Q: The target is a DUF721 domain-containing protein from Gammaproteobacteria, possibly just one domain of it: MSFIKLKTILHSKGNDTLDSLLQRVKDIQRLQHIVMESFDRETASHIVGCNIDDGGKLIILCDSGSWQSKIRFSQETVLNHVRKKYPFVTFCEVKVSMKSMKKNVQP

The starting binder is a nanobody: QVQLQESGGGLVQAGGSLRLSCAASGSVSSDDIMGWYRQAPGKQREFVAISTEDETKYAGSVKGRFTISRDNAKNTVYLQMNSLEPEDTAVYYCNVQQNGKRYWGQGTQVTVSA

Folding the sequences together gives this model.
Amino acid sequence: MSFIKLKTILHSKGNDTLDSLLQRVKDIQRLQHIVMESFDRETASHIVGCNIDDGGKLIILCDSGSWQSKIRFSQETVLNHVRKKYPFVTFCEVKVSMKSMKKNVQP
Amino acid sequence: QVQLQESGGGLVQAGGSLRLSCAASGSVSSDDIMGWYRQAPGKQREFVAISTEDETKYAGSVKGRFTISRDNAKNTVYLQMNSLEPEDTAVYYCNVQQNGKRYWGQGTQVTVSA
């Protein structure tokens, strides 16, 4: 939910609003895949969302405080992996998702 | 090793322009990533602009107002800042990324008065 709104519209020509939203979803899905590759399968299964904000901060959402702590322990490794594709990224913030109703709210 | 020296900061009125420069010493090649970041008081350092081998990229808050450019003969990256706003007030840092390592300059203060 909140992750998709962190990116502004990149281009305004024609009907770029729909294309921009679809590209943003694709970019977020690619980002989440890259982030999950930094972890074992169990830890990765507790990552419920990822995004990069306009200032280059990587935001990782997970489903509990214990997983937040575990993911935070590896955040430098995650940052180095993410920077191979997104070299502008500087910081990582790991947040717990509050009361997620369904994991498929964001693709 | 890469050493970075920023210059060109200062005080400017809103609507004005500044050009920042960053001279890199050591072994820097055209396929190294060079960029600019900034840090306002009480905030985290944030992305402003980068120049890669293939493209340039800007933060949305500066797109259309700021332009990054490179002079590879001088190992220098520039940031042309136009239509400056008080919200652009920050220390601006040069950054070079080489072989997975990140190098930072000392920073140059930019202050935009209303």

How does it sit on the target?

A: Every structure and every effect on binding described here comes from computation, not experiment. Numbering runs sequentially along each chain, and residues are the binder's unless marked as the target's.

The nanobody gathers around a target loop. Framework residues Y37 and F47, with I50 and K57 of CDR2, surround target F88, and Y37 hydrogen-bonds to its backbone. I33 of CDR1 and Q97 of CDR3 rest on target P87, with Q97 also bonding to that backbone. R102 of CDR3 bonds to target T90 and lies against target R83, a like charge.

Further along, Q44 and R45 cover target F91, E46 and F47 meet target G55, and the backbones of G60 and S61 bond to target D54.

Q: I33->L/A59->K/R102->Q would impair recognition of the target. True?

A: True, recognition is predicted to suffer. The edits alter I33 on target P87, put a long cation where A59 of CDR2 grazes target D54, and remove the charge beside target R83. That sounds electrostatically helpful, but no reliable pose emerges to explain the loss. The starting design remains the running best.

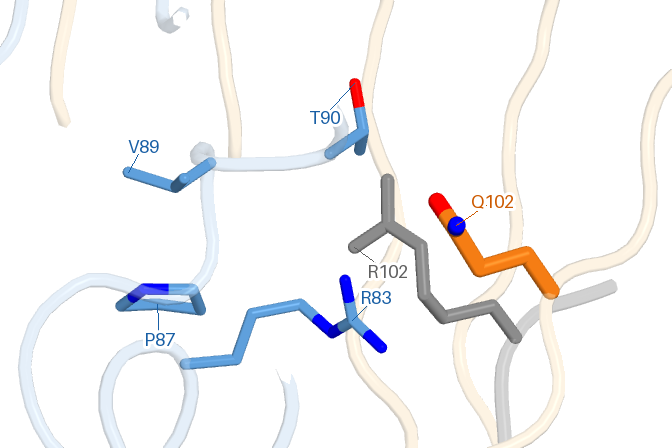
R102->Q near target R83 and T90, with the old side chain gray, the new one orange and target residues blue. Each close-up shows one of several predicted models, with close polar atoms joined by dashes; the discussion ignores those that don't recur across predictions.

Q: Is binding enhanced by K57->Y/A59->L/R102->P?

A: No, predicted binding is greatly diminished. The variant replaces the lysine on target F88, puts a larger hydrophobe beside target D54 and gives up R102's bond to target T90. Proline could also distort CDR3, but with the pose uncertain, that is only a guess.

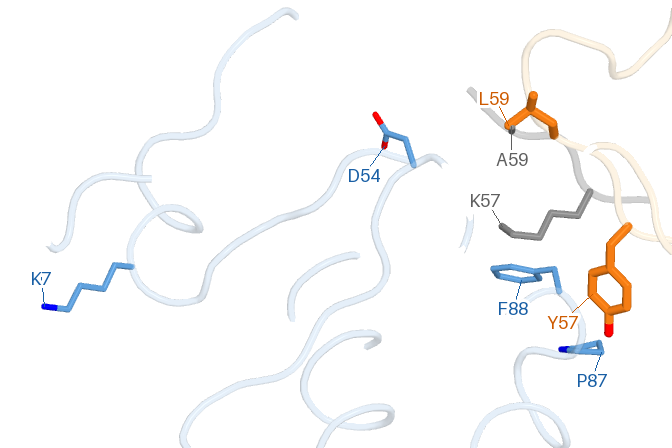
K57->Y and A59->L with target D54, P87 and F88.

Q: Does I33->G/I50->A/A59->I weaken or strengthen the grip?

A: It weakens it sharply in the prediction, leaving no dependable pose. Glycine and alanine strip away side chains that cover target P87 and F88, while isoleucine adds bulk near target D54. Lost hydrophobic packing is a plausible cause.

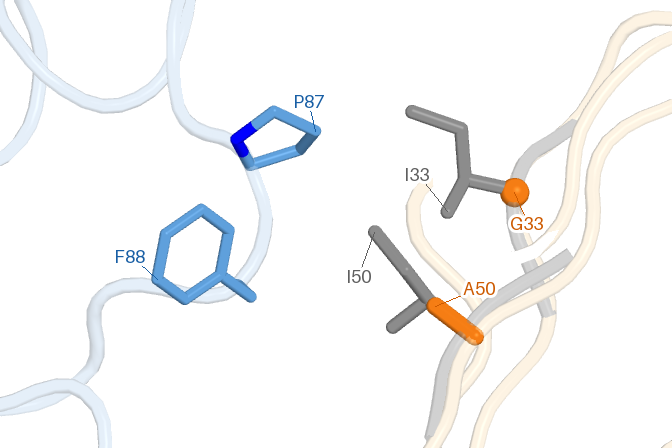
I50->A and I33->G, laid onto the earlier pose, with target P87 and F88.

Q: Q97->V/R102->Y would impair recognition. True?

A: True, and the predicted loss is large. Valine cannot make Q97's hydrogen bond to the backbone of target P87, and tyrosine puts a stiff ring in place of the flexible arginine by target R83 and T90. The placement is too uncertain to separate their effects.

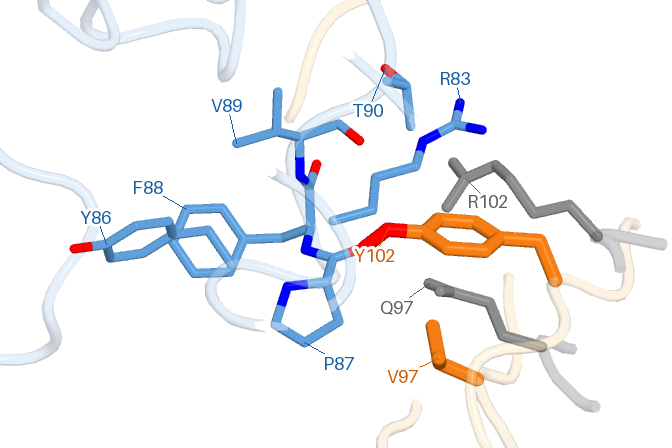
R102->Y and Q97->V with target R83, P87 and T90.

Q: Does I50->T/A59->V/Q97->F/R102->G enhance binding?

A: No, computed binding falls steeply, without a trustworthy pose. Threonine offers target F88 less hydrophobic surface, valine enlarges position 59, phenylalanine cannot bond to target P87, and glycine leaves no side chain for target R83 or T90. Any of these could contribute.

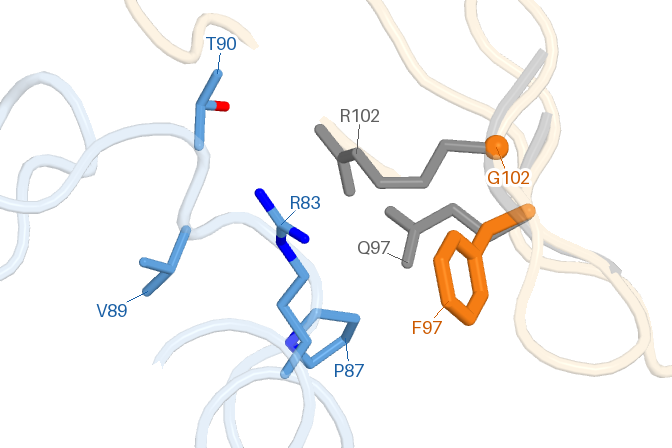
Q97->F and R102->G, laid onto the earlier pose, with target R83, P87 and T90.

Q: Is the grip weaker or stronger with I50->L/R102->L?

A: Stronger, by prediction, and this becomes the running best. L50 reaches both target P87 and F88, where isoleucine meets only F88. L102 gives up the hydrogen bond to target T90 but packs against it and target R83, without the charge repulsion. Y37 and framework W104 also settle onto target T90.

Removing the charge seems insufficient by itself, since the variants with glutamine, proline, tyrosine or glycine at 102 lose ground. Leucine's shape may matter, though the credit cannot be divided between the two edits.

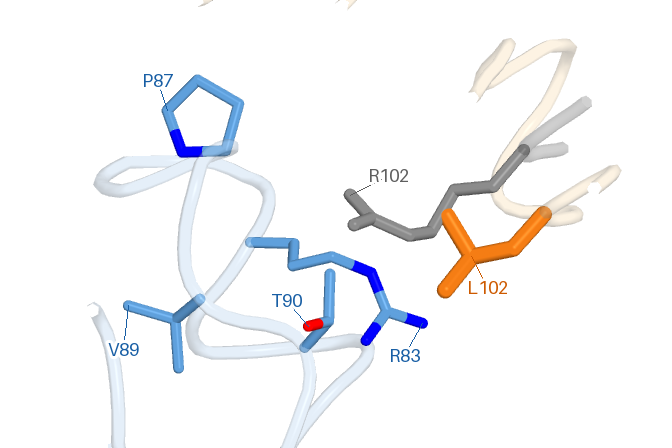
R102->L with target R83 and T90.

Q: I33->W/K57->Y/A59->N would impair recognition. True?

A: Not true; recognition is expected to improve, making this the running best. W33 keeps the contact with target P87. Y57 spans target P87 and F88, surfaces well suited to an aromatic ring, and N59 hydrogen-bonds to the backbone of target D54, which alanine's side chain cannot do. The pose shifts, so that Q44 meets target K57 and G60 loses its bond to target D54.

K57->Y also appears in the unfavorable variant with L59 and P102, so the accompanying edits evidently matter.

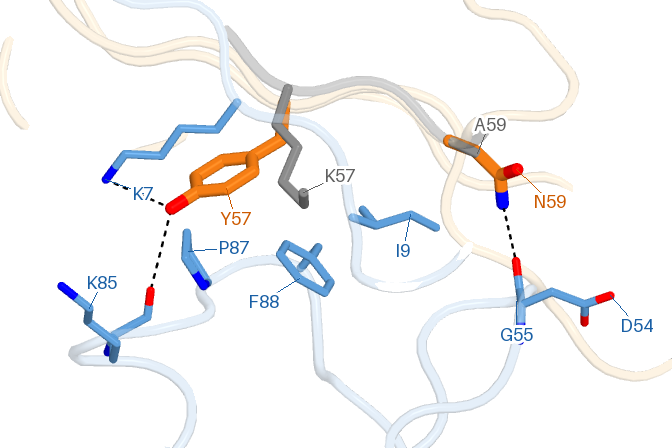
K57->Y and A59->N, with the old binder laid onto the new pose, near target D54, P87 and F88.

Q: Is binding enhanced by T56->G/N59->M?

A: No, it is predicted to be much diminished. In CDR2, G56 loses threonine's contact with target F3, and M59 only brushes target D54, without asparagine's hydrogen bond. The binder moves, taking Y57 off target F88, W104 off target T90 and Q44 off target K57. A new bond from the G100 backbone to target R83 apparently cannot compensate.

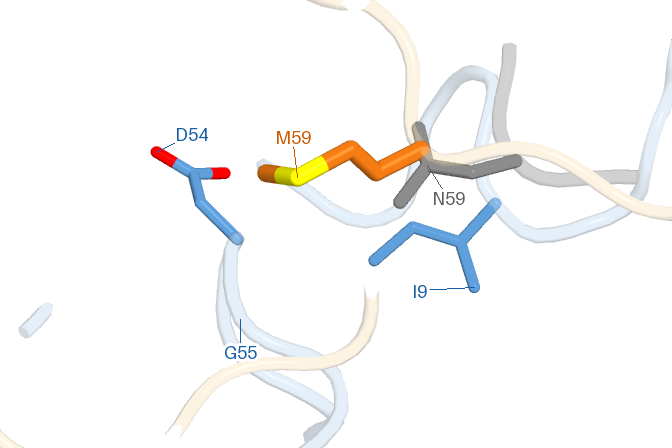
N59->M with target I9, D54 and G55.

Q: Does D54->Y/N59->S/Q97->R/G100->A weaken or strengthen the grip?

A: It weakens the modelled grip greatly, and no credible pose remains. The binder's own D54, in CDR2, only skims target I4 and K5, as G100 in CDR3 skims target N80 and R83. The likelier costs are shortening N59 and replacing Q97, both bonded to target backbone. R97 also brings positive charge toward target R83.

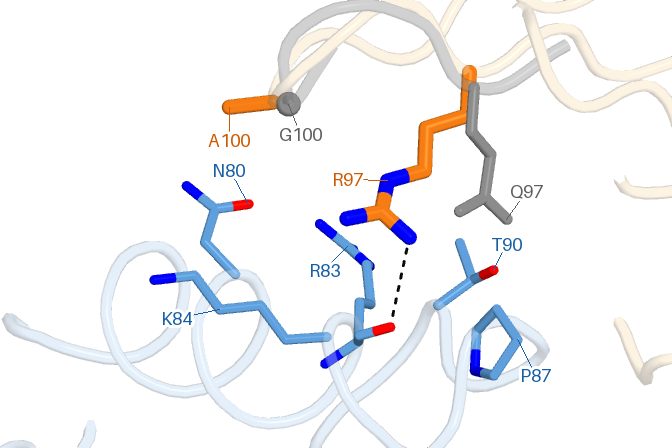
Q97->R and G100->A with target N80, R83 and P87.

Q: D54->V/Y57->Q/N59->D would impair recognition. True?

A: True, severely so in the prediction. The pose shifts, V54 finds no lasting contact, and Q57 keeps target P87 but loses target F88. D59 hardly reaches target D54. Aspartate resembles asparagine in shape, but it lacks the amide hydrogen-bond donor and may be repelled by that acidic neighbor.

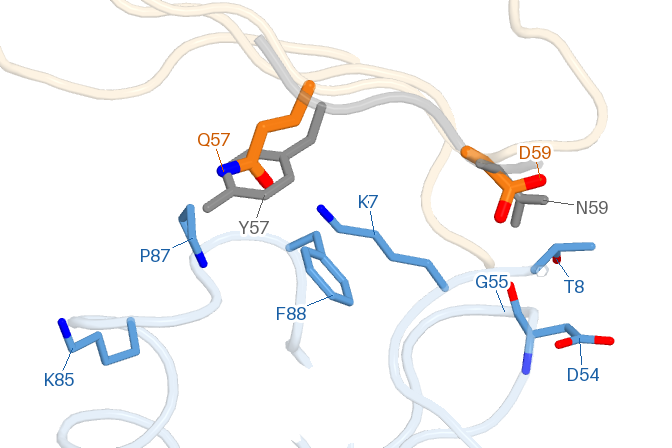
Y57->Q and N59->D with target D54, P87 and F88.

Q: Does Y57->V/Q97->M enhance binding?

A: No, predicted binding drops heavily. In a shifted pose, V57 touches target F88 but no longer target P87. M97 leans on target R83 instead of bonding to the backbone of target P87. Both edits thus let go of the same proline, which may explain the loss.

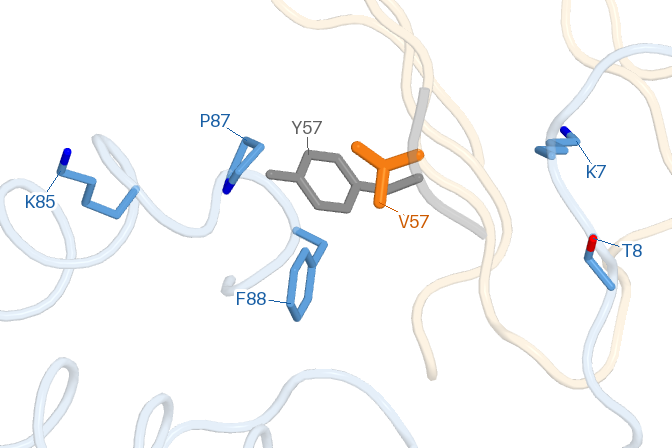
Y57->V with target P87 and F88.

Q: Is the grip weaker or stronger with L50->H/T56->F/Y57->D/G100->Q?

A: Far weaker, as computed. Histidine and aspartate put polar groups where L50 and Y57 cover target P87 and F88, probably a poor match for those nonpolar rings. The other edits add bulk near target F3 and near target N80 and R83. The pose is unreliable, so new contacts cannot be read.

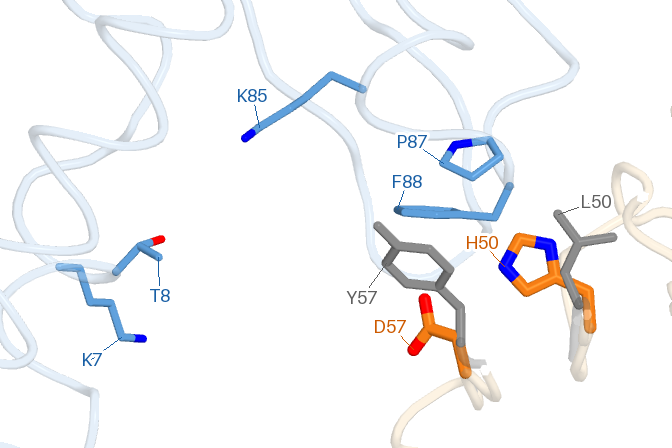
Y57->D and L50->H with target P87 and F88.

Q: L50->M/E55->W/T56->Y would impair recognition. True?

A: True, predicted recognition declines. M50 still covers target P87 and F88. W55 in CDR2 reaches target L6, where glutamate has no stable partner, and position 56 trades target F3 for target K7. These contacts do not explain the decline, but they show that extra packing need not help.

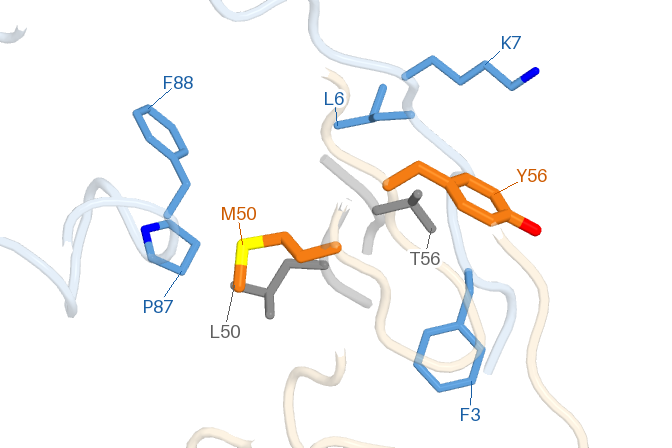
T56->Y and L50->M with target F3, K7, P87 and F88.

Q: Is binding enhanced by W33->R/T56->L/N99->D/G100->T?

A: Yes, predicted binding is enhanced, and this is now the running best. R33 still lies on target P87 and adds a hydrogen bond to the backbone of target R83; arginine's long stem can pack while its tip donates. T100 rests on target N80, which glycine only grazes, and T52 of CDR2 joins in on target P87.

L56 loses the contact with target F3, and position 99 in CDR3 has no steady partner before or after. That points toward R33 and T100, though neither is tested alone.

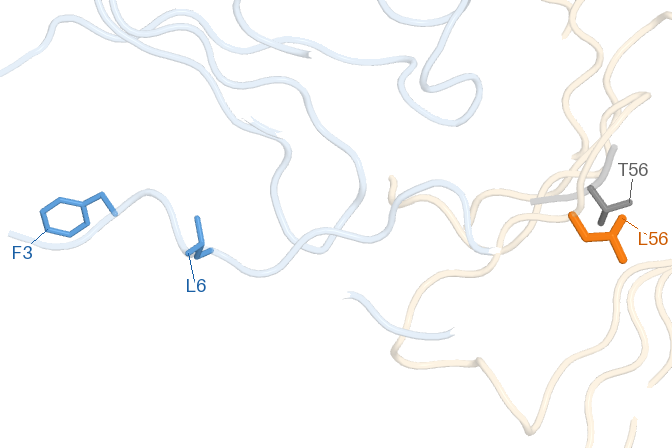
T56->L with target F3 and L6.

Q: Does Y57->V/N59->T/Q97->T weaken or strengthen the grip?

A: It is expected to weaken it greatly. V57 only skims target H11 and F88. T59 loses asparagine's packing on target I9 and its bond to target D54, while T97 loses the bond to target P87. The shorter side chains may simply fall short. As the pose shifts, R33 and L102 release target R83, and W104 leaves target T90.

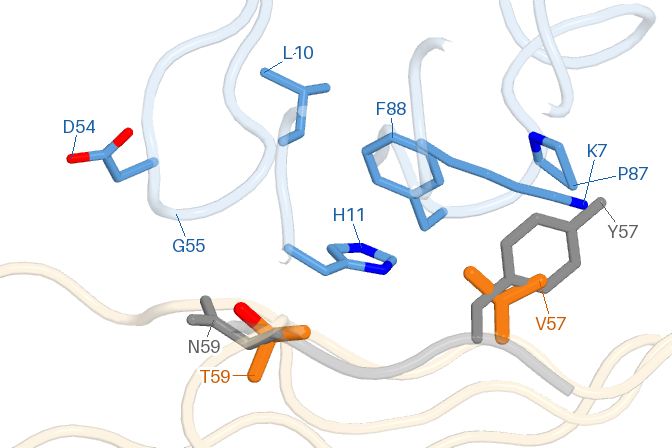
Y57->V and N59->T with target H11, D54, P87 and F88.

Q: Y58->M/Q97->W would impair recognition. True?

A: True, by a wide predicted margin, despite several new contacts. In CDR2, where Y58 only brushes target I9, M58 and L56 make backbone bonds with target K7 and K5, respectively. E55 forms a salt bridge with target K7, and Y37 bonds to target T90.

However, W97 gives up the bond to target P87 and sits on target R83 and T90, both of which L102 loses. The inference is that these central contacts are worth more than the gains.

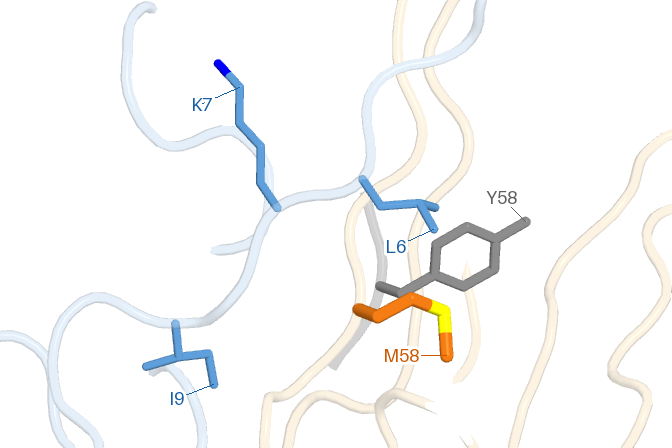
Y58->M with target L6, K7 and I9.

Q: Does T52->P/L56->V/Y57->P enhance binding?

A: No, modelled binding is greatly reduced. P52 loses target P87, P57 loses both target P87 and F88, and position 56 remains without a partner. The two prolines may reshape CDR2. In the shifted pose, R33 also loses its bond to target R83, and F47 comes off target I9.

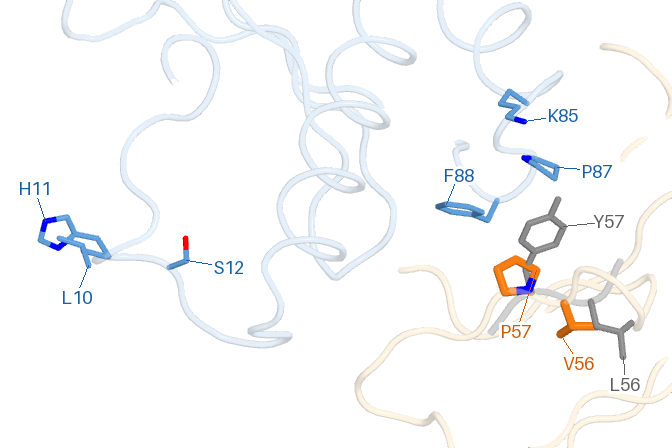
Y57->P and L56->V with target P87 and F88.

Q: Is the grip weaker or stronger with E55->D/Y57->H/N59->Y?

A: Much weaker, according to the prediction. D55, like the glutamate, has no lasting contact. Y59 keeps a bond to the backbone of target D54 and packs on target D54 and G55, but H57 scarcely meets target P87 and loses target F88. The pose shifts, separating L50 from target F88, F47 from target I9 and R33 from target R83's backbone. A bond at position 59 is apparently not enough when the central packing loosens.

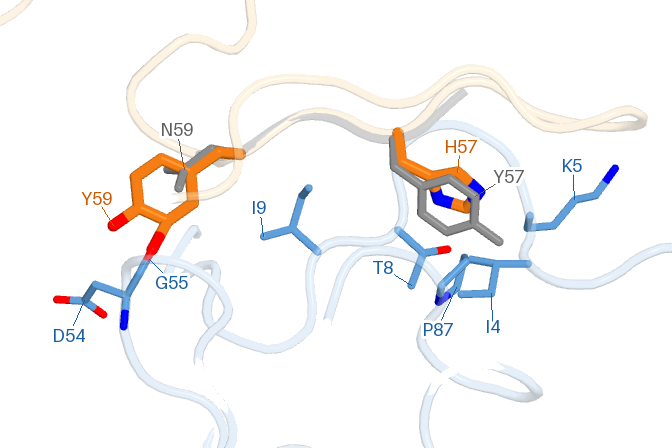
Y57->H and N59->Y, with the old binder laid onto the new pose, near target D54, G55 and P87.

Q: Which design comes out best overall?

A: The one carrying I33->R/I50->L/T56->L/K57->Y/A59->N/N99->D/G100->T/R102->L relative to the start. Its predicted binding is far better than the starting design's, and its interface is modelled with confidence.

Its sequence is: QVQLQESGGGLVQAGGSLRLSCAASGSVSSDDRMGWYRQAPGKQREFVALSTEDELYYNGSVKGRFTISRDNAKNTVYLQMNSLEPEDTAVYYCNVQQDTKLYWGQGTQVTVSA

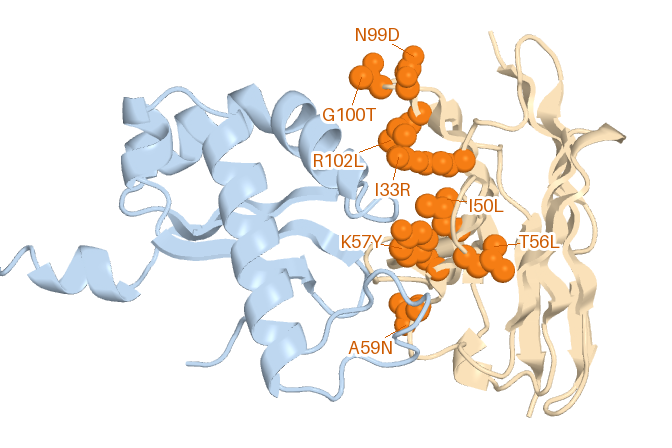
The final complex, with the target pale blue, the binder pale orange and side chains that differ from the start as orange spheres.

Q: What does this target want from a binder?

A: The predictions favor close cover of target P87 and F88, with an aliphatic residue such as leucine at 50 and tyrosine's broad ring at 57, supported by T52. Around that core, they favor hydrogen bonds to target backbone: Q97 to target P87, N59 to target D54, and R33 to target R83. Uncharged L102 suits target R83 and T90, and small T100 reaches target N80.

The framework, unedited throughout, supplies the rest. Y37 bonds to target F88, F47 holds target I9, G55 and F88, Q44 bonds to target K57, and R45 and W104 cover target F91.

The predictions disfavor stripping side chains from the core, putting prolines in these loops, and trading central contacts for ones near the target's N-terminus. Every variant that replaces Q97, or replaces Y57 or N59 once installed, fares far worse. Because the edits always come in groups, these are recurring patterns rather than isolated effects of single residues.